# A minibinder against a Fibrobacter restriction enzyme domain protein

The target was a Fibrobacter protein annotated as containing the N-terminal domain of a type I restriction enzyme R protein.

Target sequence: MTHETLYDPIRKKDVPATPEEHVRQATIRFLLDVVKVPAHLITVEFGLCAIEPATDDRVDIIVNNFREGSPLDKPWLLVECKAPGEYTWDSLQVQLNRYLKVLTPKYVMLALGDATAYFEYDAATRRFSKIVGLPIF

The site combined hydrophobic patches on the target's helices and strands with the exposed backbone of its C-terminal tail. A 94-residue minibinder covered it with a long N-terminal loop and with helices 1 and 3.

Starting design: NLNLLSSGSGEGMPLTIKEQIDELMEELRRRGVPEDLVEEVREVYEEERPSKTEAEGMISGILRIIREYPRNLPARLRIYLRANRRELRRRRAQ

The predicted pose of the binder on its target:
């Protein structure tokens, strides 16, 4: 069976070109080229068991704050990627709330194809607020 | 639990690039940026016709200026927009 692939520069391999993978790869390029995130700070398919051993959850993309010493549970960015038609707002909220019980990122990005949602953590209220976009790293 | 998505309104909805530009302009207005300079953001987007990546770069660059230069925002934004327009024109000439 012949399958189209995309090159993943973070995982350094070809991956199946599913609709969600197209969104993920476009998001990786955005982080590298626009936000200027160093590649070594990006993790794809981050297993939450590194922090909470009882979960099998994996986060699509994590961006760490710096090279060493930063708390593993406080990344700079958490990204969730979805292909058009593969989510509802309720399903996203349930999924993100599971992740946010384990992680407290400074930013959250929902990469939903032709549109994107961004949020920033407000430590004073302990809530996320919608923002326009990500600043350069 | 943290609620990331607003219910029953457009406030939590994902944004296209054009919608991000519109919301960025409103943020600049709330921060007291003069209207002629706020309109220049829209004018660069509409007149220079940046690619998606170039528009994303402008948005992220302006957001960085807002974060780093809150007291000098109009002056720094003016410098940035002039440089950004020049760079977009340079790329088009290649």
């Amino acid at each position: 069976m012949t399958h189209e692939t995309l090159y993943d520069p973070i995982r350094k391999k070809d991956v199946p070109a599913t609709p969600e993978e197209h969104v993920r790869q476009a998001t990786i390029r955005f982080l590298l080229d626009v936000v200027k995130v160093p590649a070594h700070l990006i993790t794809v398919e981050f297993g939450l068991c590194a922090i909470e051993p009882a979960t099998d959850d994996r986060v699509d993309i994590i961006v760490n704050n710096f090279r060493e010493g930063s708390p593993l549970d406080k990344p700079w960015l958490l990204v969730e990627c979805k292909a058009p038609g593969e989510y509802t707002w309720d399903s996203l909220q349930v999924q993100l709330n599971r992740y946010l019980k384990v992680l407290t990122p400074k930013y959250v990005m929902l990469a939903l194809g032709d549109a994107t949602a961004y949020f920033e953590y407000d430590a004073a209220t302990r809530r996320f607020s919608k923002i326009v976009g990500l600043p350069i790293f | 639990n943290l609620n990331l998505l607003s219910s029953g309104s457009g406030e939590g909805m994902p944004l296209t690039i054009k919608e991000q530009i519109d919301e960025l302009m409103e943020e600049l207005r709330r921060r007291g940026v003069p209207e002629d300079l706020v309109e220049e953001v829209r004018e660069v987007y509409e007149e220079e016709r940046p690619s998606k990546t170039e528009a994303e770069g402008m948005i992220s660059g302006i957001l960085r200026i807002i974060r780093e230069y809150p007291r000098n925002l109009p002056a720094r934004l003016r410098i940035y927009l002039r440089a950004n327009r020049r760079e977009l024109r340079r790329r088009r000439a290649q």

All structures and effects on binding described here were computed, and none was tested experimentally. Each mutant was made from the best design up to that point, called the template, and compared with it.

## The N-terminal loop and the contact helices

The first mutant combined N3L and L24Q. In the binder's loop, Asn3 had hydrogen-bonded to target Gln93, while Leu24 in helix 1 had only grazed target Val132. The mutant ranked far worse and could not be placed reliably on the target. Losing the hydrogen bond or disturbing helix 1 with a polar side chain might have been responsible, but the two effects could not be separated.

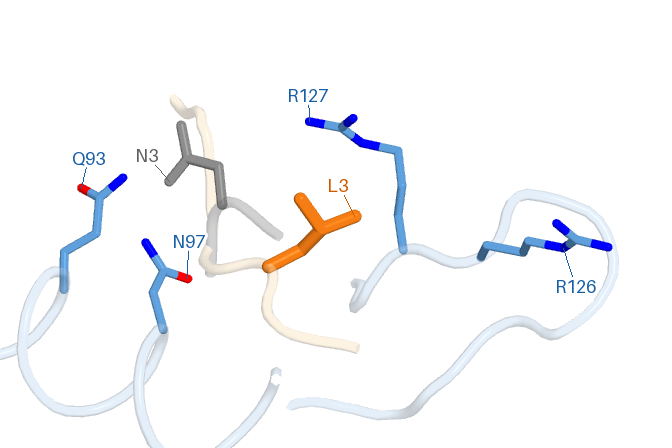
N3L laid onto the template's pose near target Gln93, Asn97, Arg126 and Arg127, with the old side chain gray, the new one orange and target residues blue. Only one of the repeated predictions is pictured each time, with dashes for its possible hydrogen bonds; a bond that most other predictions lack is treated as absent in the text.

S60N changed a helix 3 serine that had rested against target Pro135 and formed hydrogen bonds with the backbone of Leu134 and Ile136. Predicted binding was greatly reduced. No dependable pose emerged, though the larger polar amide plausibly fitted poorly so close to the target's tail.

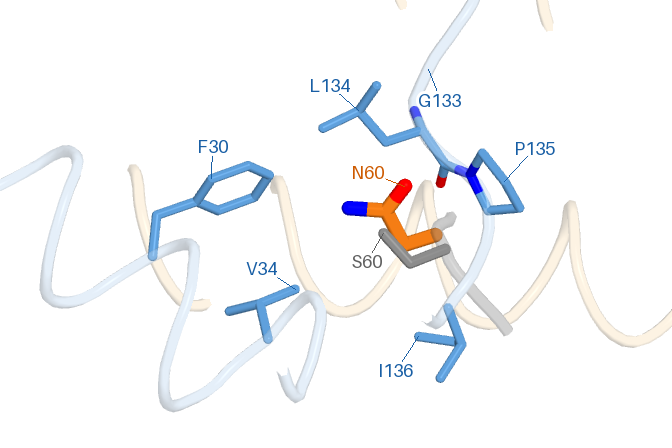
S60N beside target Phe30, Val34 and Gly133 to Ile136.

L24Q, at the marginal contact with target Val132, was next paired with E56D in helix 3, where Glu56 had lain against target Phe30 and Val34. The pair was predicted to be highly deleterious, and the binding mode was left uncertain. Aspartate may have been too short to cover the hydrophobic patch, although L24Q, shared with the first mutant, was also a suspect.

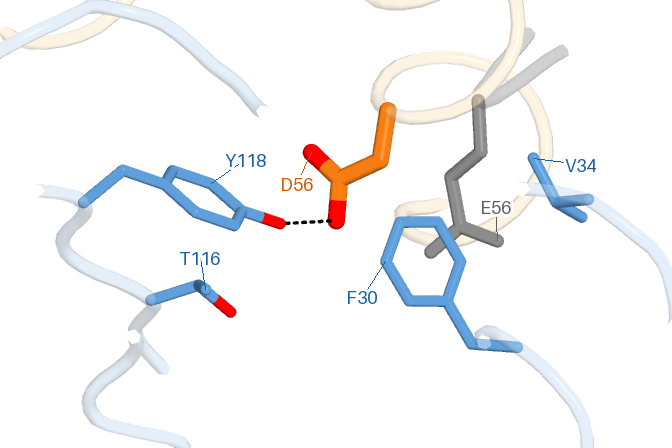
E56D with target Phe30, Val34, Thr116 and Tyr118.

N3G removed the loop side chain that had hydrogen-bonded to target Gln93. Predicted binding was essentially unchanged, and the starting design remained the template. Gly3 only brushed target Asn97 and Arg127. Binder Leu2 left target Phe128, and binder Arg67 moved its hydrogen bond from target Ile136 to Tyr107. The bond made by Asn3 thus seemed dispensable.

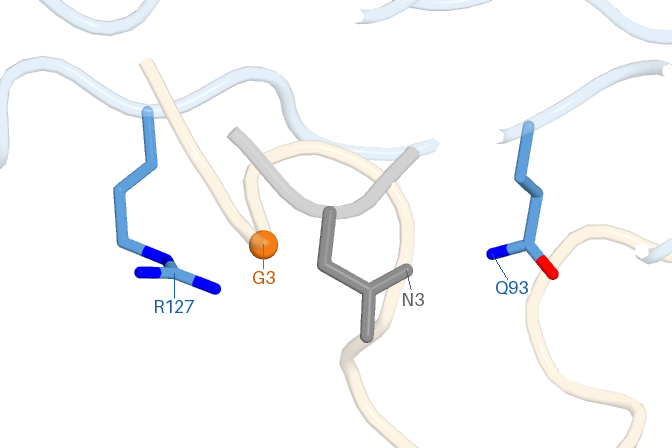
N3G near target Gln93 and Arg127.

## Helix 3 and loop position 6

S60V and R64E were introduced together in helix 3. Ser60 had bonded to the backbone of the target's tail and touched Pro135, and Arg64 had leaned on target Ile136. This mutant ranked far better and became the template.

Val60 gave up the hydrogen bonds and packed against target Val34 and Ile136, while Glu64 kept the Ile136 contact. Binder Leu63 lost contact with target Pro135, and binder Arg67 lost its bond to the Ile136 backbone. A compact hydrophobic group bridging the target's helix and tail probably outweighed these losses, but neither substitution was tested alone.

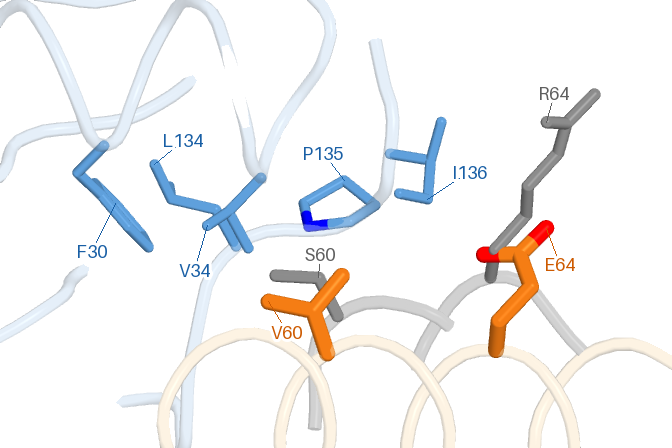
S60V and R64E with target Phe30, Val34, Leu134, Pro135 and Ile136.

L63V shortened a helix 3 residue that had covered target Val132 and Gly133. It was predicted to be neutral and was not kept. Val63 lay over target Gly133, Leu134 and Pro135, apparently exchanging one stretch of the tail for an equivalent one. Contacts gained elsewhere, including a hydrogen bond from binder Glu64 to the target's Ile136 backbone, brought no evident benefit.

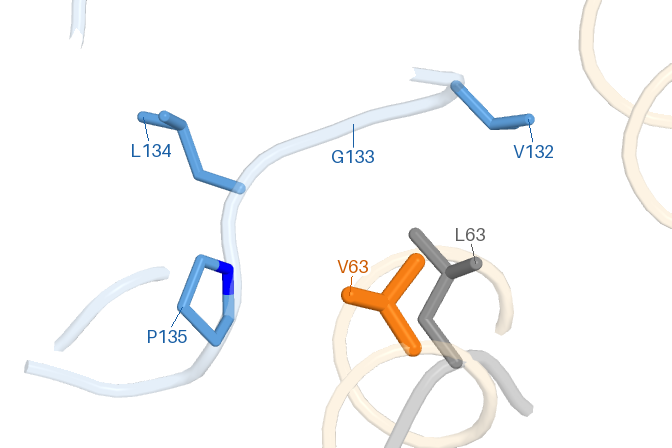
L63V alongside target Val132, Gly133, Leu134 and Pro135.

Another helix 3 mutant carried L63F and R67A, replacing the leucine over target Val132 and Gly133 and an arginine against target Pro135. The combination was predicted to weaken binding severely, and it gave no trustworthy model of the complex. The aromatic ring may have crowded the tail, alanine may have left Pro135 uncovered, or both.

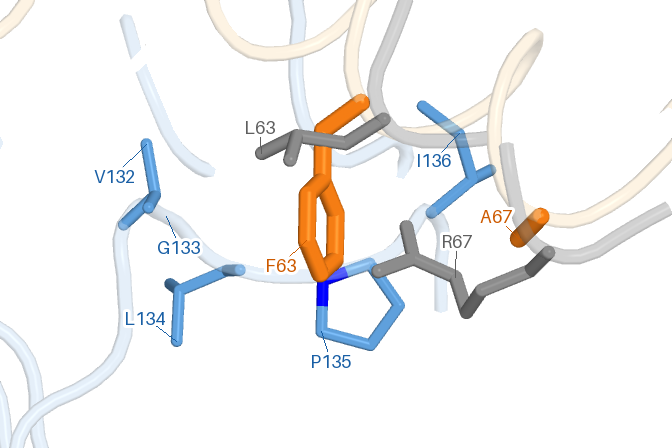
L63F and R67A next to target Val132 through Ile136.

In the loop, S6Q lengthened a serine that had made no lasting contact with the target. The mutant ranked about level with the template, which was retained. Gln6 made only glancing contact with target Gln93, suggesting that this position lay at the edge of the interface.

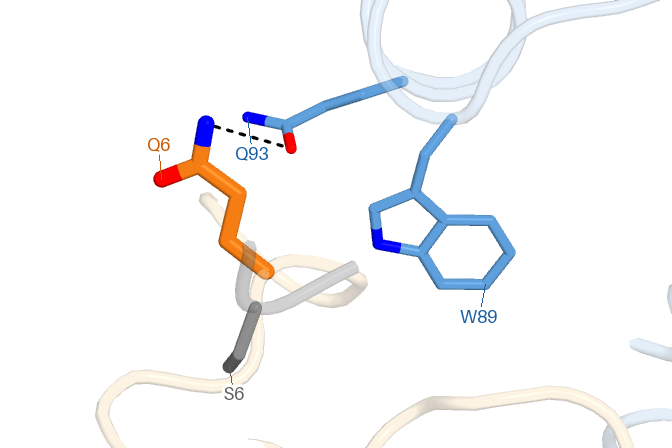
S6Q near target Trp89 and Gln93.

E56V replaced the helix 3 glutamate lying against target Phe30 and Val34. It was predicted to be very damaging, and no convincing pose was obtained. A hydrophobic side chain was evidently not sufficient for this patch. Glutamate's methylene groups may have supplied reach that valine lacked, or branching near the backbone may have strained this part of the helix.

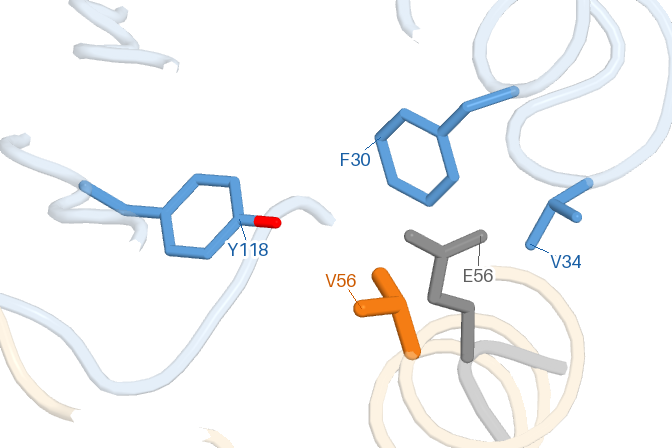
E56V with target Phe30, Val34 and Tyr118.

E56R and V60A altered both the glutamate on target Phe30 and Val34 and the valine on target Val34 and Ile136. The mutant ranked worse and was set aside. Arg56 held only Phe30, Ala60 scarcely reached the valine's former partners, and binder Leu2 lost target Phe128. Thinner packing around Val34 was a likely cause, and either substitution could have contributed.

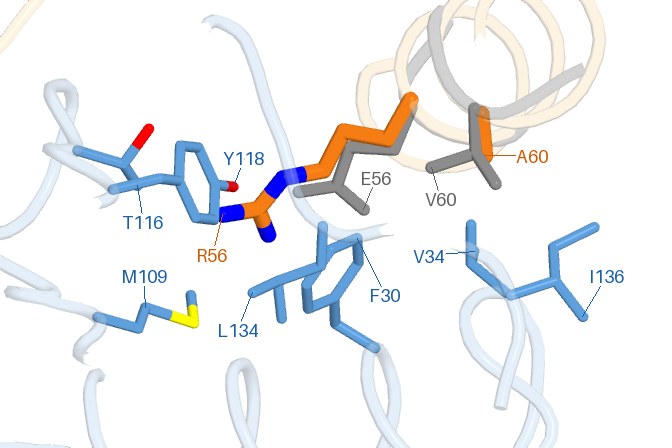
E56R and V60A among target residues including Phe30, Val34, Leu134 and Ile136.

E64T exchanged the helix 3 glutamate that had rested on target Ile136. Predicted binding was improved, and this mutant became the template. Thr64 both packed against Ile136 and hydrogen-bonded to its backbone, a dual role suited to a side chain with a methyl and a hydroxyl. Binder Val60, Leu63 and Leu4 gained contacts with target Pro135, Leu134 and Leu96, respectively, although binder Met13 left target Trp89. A closer overall fit along the tail probably mattered more than the hydrogen bond alone.

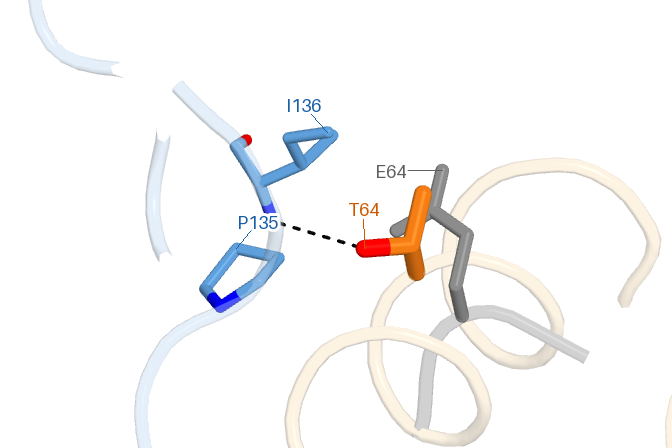
E64T beside target Pro135 and Ile136.

## The loop and the target's helix and strand surface

L4P changed a loop leucine that had touched target Trp89, Leu92, Gln93, Leu96 and Phe119, with a backbone hydrogen bond to Gln93. The substitution was predicted to be tolerated, without a gain, and the template stayed the same. Pro4 sat against target Phe119 and Phe128. Its neighbors appeared to compensate, as binder Leu5 took over target Leu92 and Leu96 and binder Asn3 bonded to the Gln93 backbone.

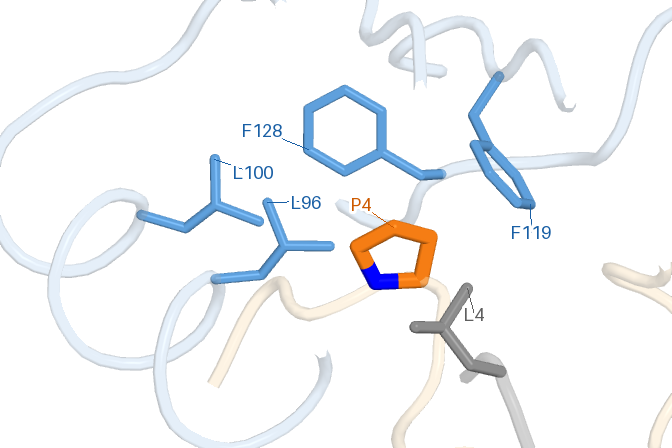
L4P with target Leu96, Leu100, Phe119 and Phe128, the old binder laid onto the new pose.

L2A and P14G trimmed two loop residues. Leu2 had contacted target Leu100, Val108, Phe119 and Phe128 and bonded through its backbone to Gln93, while Pro14 had nestled against target Trp89, Leu112, Ala115 and Thr116. The mutant ranked about the same and was not carried forward. Ala2 made no stable contact and Gly14 only skimmed the surface. Binder Met13, however, settled onto target Trp89 and Phe119, which may have offset the losses.

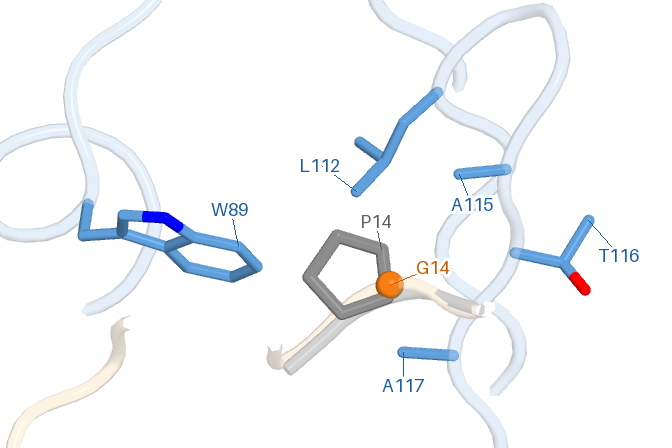
P14G with target Trp89, Leu112, Ala115, Thr116 and Ala117.

P14T replaced the same proline and came with T64R, which changed the helix 3 threonine that had packed against and bonded to target Ile136. Together they were predicted to be strongly deleterious. Thr14 lost target Leu112, and Arg64 touched Ile136 without the hydrogen bond. The loop gained some contacts, but binder Val60 and Leu24 separated from target Pro135 and Val132, respectively. A looser grip on the tail would have fitted the earlier results at position 64, although an effect of Thr14 could not be excluded.

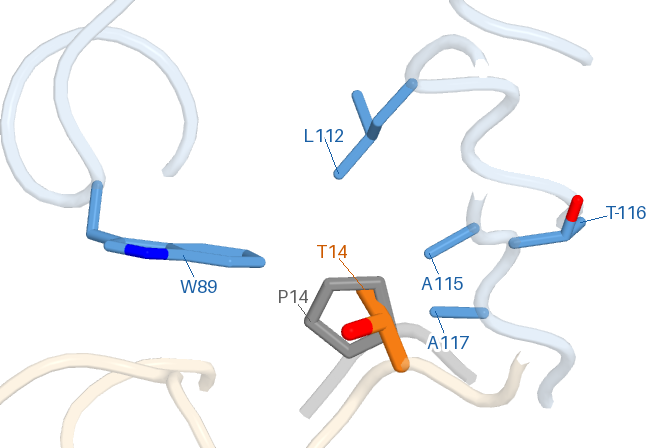
P14T near target Trp89, Leu112 and Ala115 to Ala117.

L2E put a charge in place of the loop leucine on target Leu100, Val108, Phe119 and Phe128. Predicted binding was about unchanged, so the template was kept. Glu2 left the hydrophobic patch and made a backbone hydrogen bond to target Asn97. Other loop packing was also lost, but the backbones of binder Asn3 and Leu4 bonded to target Arg127 and Phe128, and binder Leu5 reached target Phe119. The loop again seemed to find a comparable arrangement.

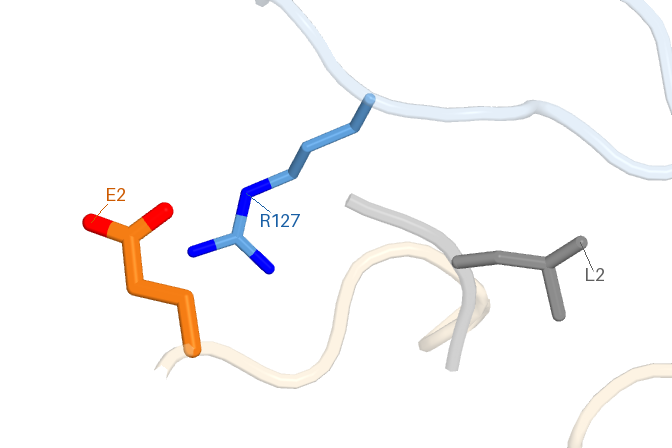
L2E near target Arg127, with the old binder superposed on the new pose.

## Helix 1 and the flanking contacts

G10A changed a loop glycine with no persistent target contact. It was combined with Q20K in helix 1, where Gln20 had touched target Val132 and hydrogen-bonded to its backbone. The mutant ranked far worse. Ala10 stayed off the target, while Lys20 still touched Val132 but bonded to target Thr116 instead, and binder Leu24 lost its Val132 contact. Glutamine's neutral amide probably suited the exposed backbone better than a charged amine, though alanine could also have restricted the loop.

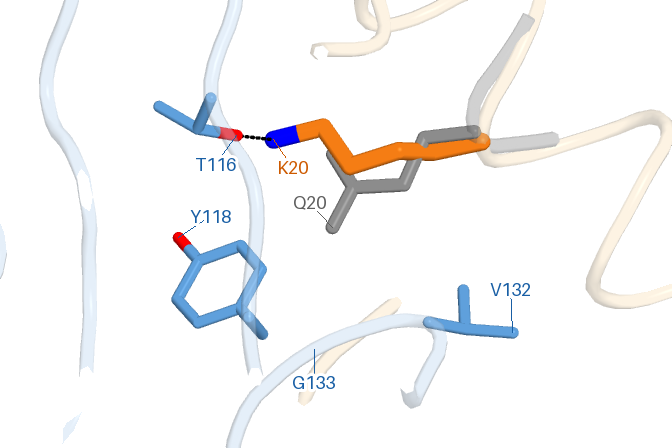
Q20K with target Thr116, Tyr118, Val132 and Gly133.

L63V was repeated on the Thr64 template, in which Leu63 had spanned target Val132, Gly133 and Leu134. Once more it was predicted to be neutral and was not adopted. Val63 contacted target Gly133, Leu134 and Pro135, and binder Arg67 formed a salt bridge with target Glu120. Either aliphatic side chain seemed to cover the tail adequately.

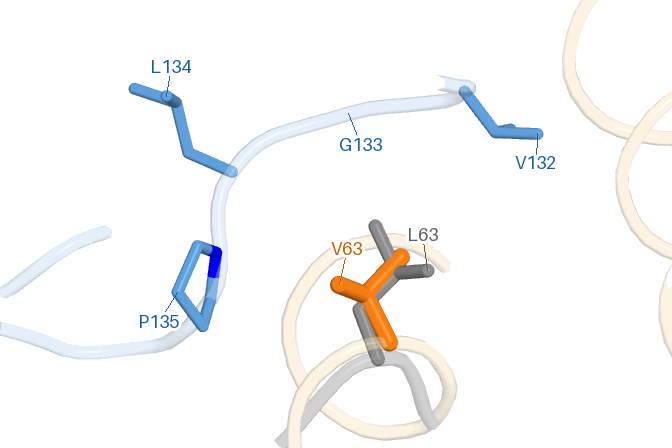
L63V against target Val132 through Pro135.

N3H replaced a loop asparagine that in this template had only grazed target Gln93. The ranking hardly moved, and the substitution was not kept. His3 was just as loosely engaged with Gln93, consistent with a peripheral role. Binder Met13 gained packing against target Trp89 and lost a backbone hydrogen bond to target Lys130.

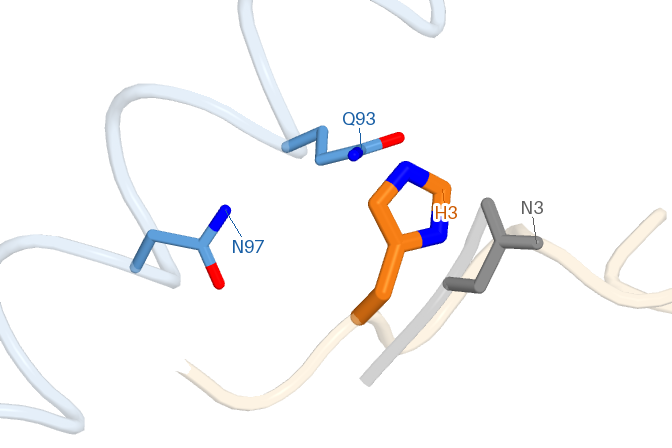
N3H near target Gln93 and Asn97.

## The interface as a whole

The best design was the E64T mutant, which differed from the start by S60V and R64T. It ranked far better than the starting design, and its interface was modeled with confidence.

Final design: NLNLLSSGSGEGMPLTIKEQIDELMEELRRRGVPEDLVEEVREVYEEERPSKTEAEGMIVGILTIIREYPRNLPARLRIYLRANRRELRRRRAQ

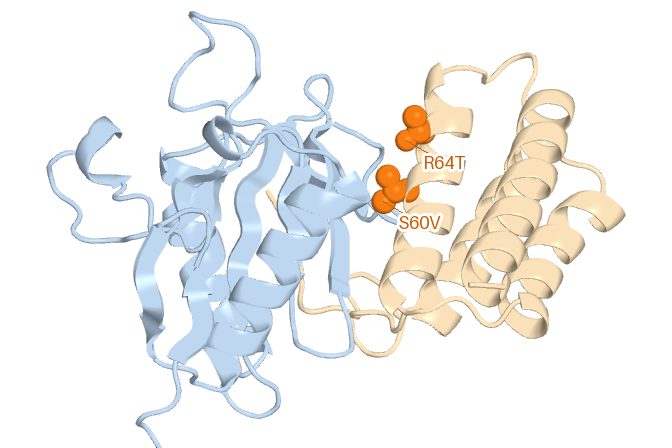
The final complex, with the target pale blue, the binder pale orange and the side chains that differ from the start as orange spheres.

The predictions favored a close fit of helix 3 against the target's Phe30, Val34 and C-terminal tail. On the binder, this meant glutamate at 56, a compact hydrophobic valine at 60, leucine or valine at 63, and threonine at 64 for both packing and hydrogen bonding to target Ile136. Gln20 and Leu24 at target Val132, and Arg67 at target Pro135, were best retained, though they were changed only in double mutants. The loop covered the hydrophobic surface around target Trp89 and Phe119 but accepted varied side chains near its N terminus, apparently because neighbors could fill in.

The predictions argued most directly against asparagine at binder position 60 and valine at 56. With less certainty, since the substitutions came in pairs, they also disfavored aspartate or arginine at 56, alanine at 60, phenylalanine at 63, arginine at 64, lysine at 20 and glutamine at 24.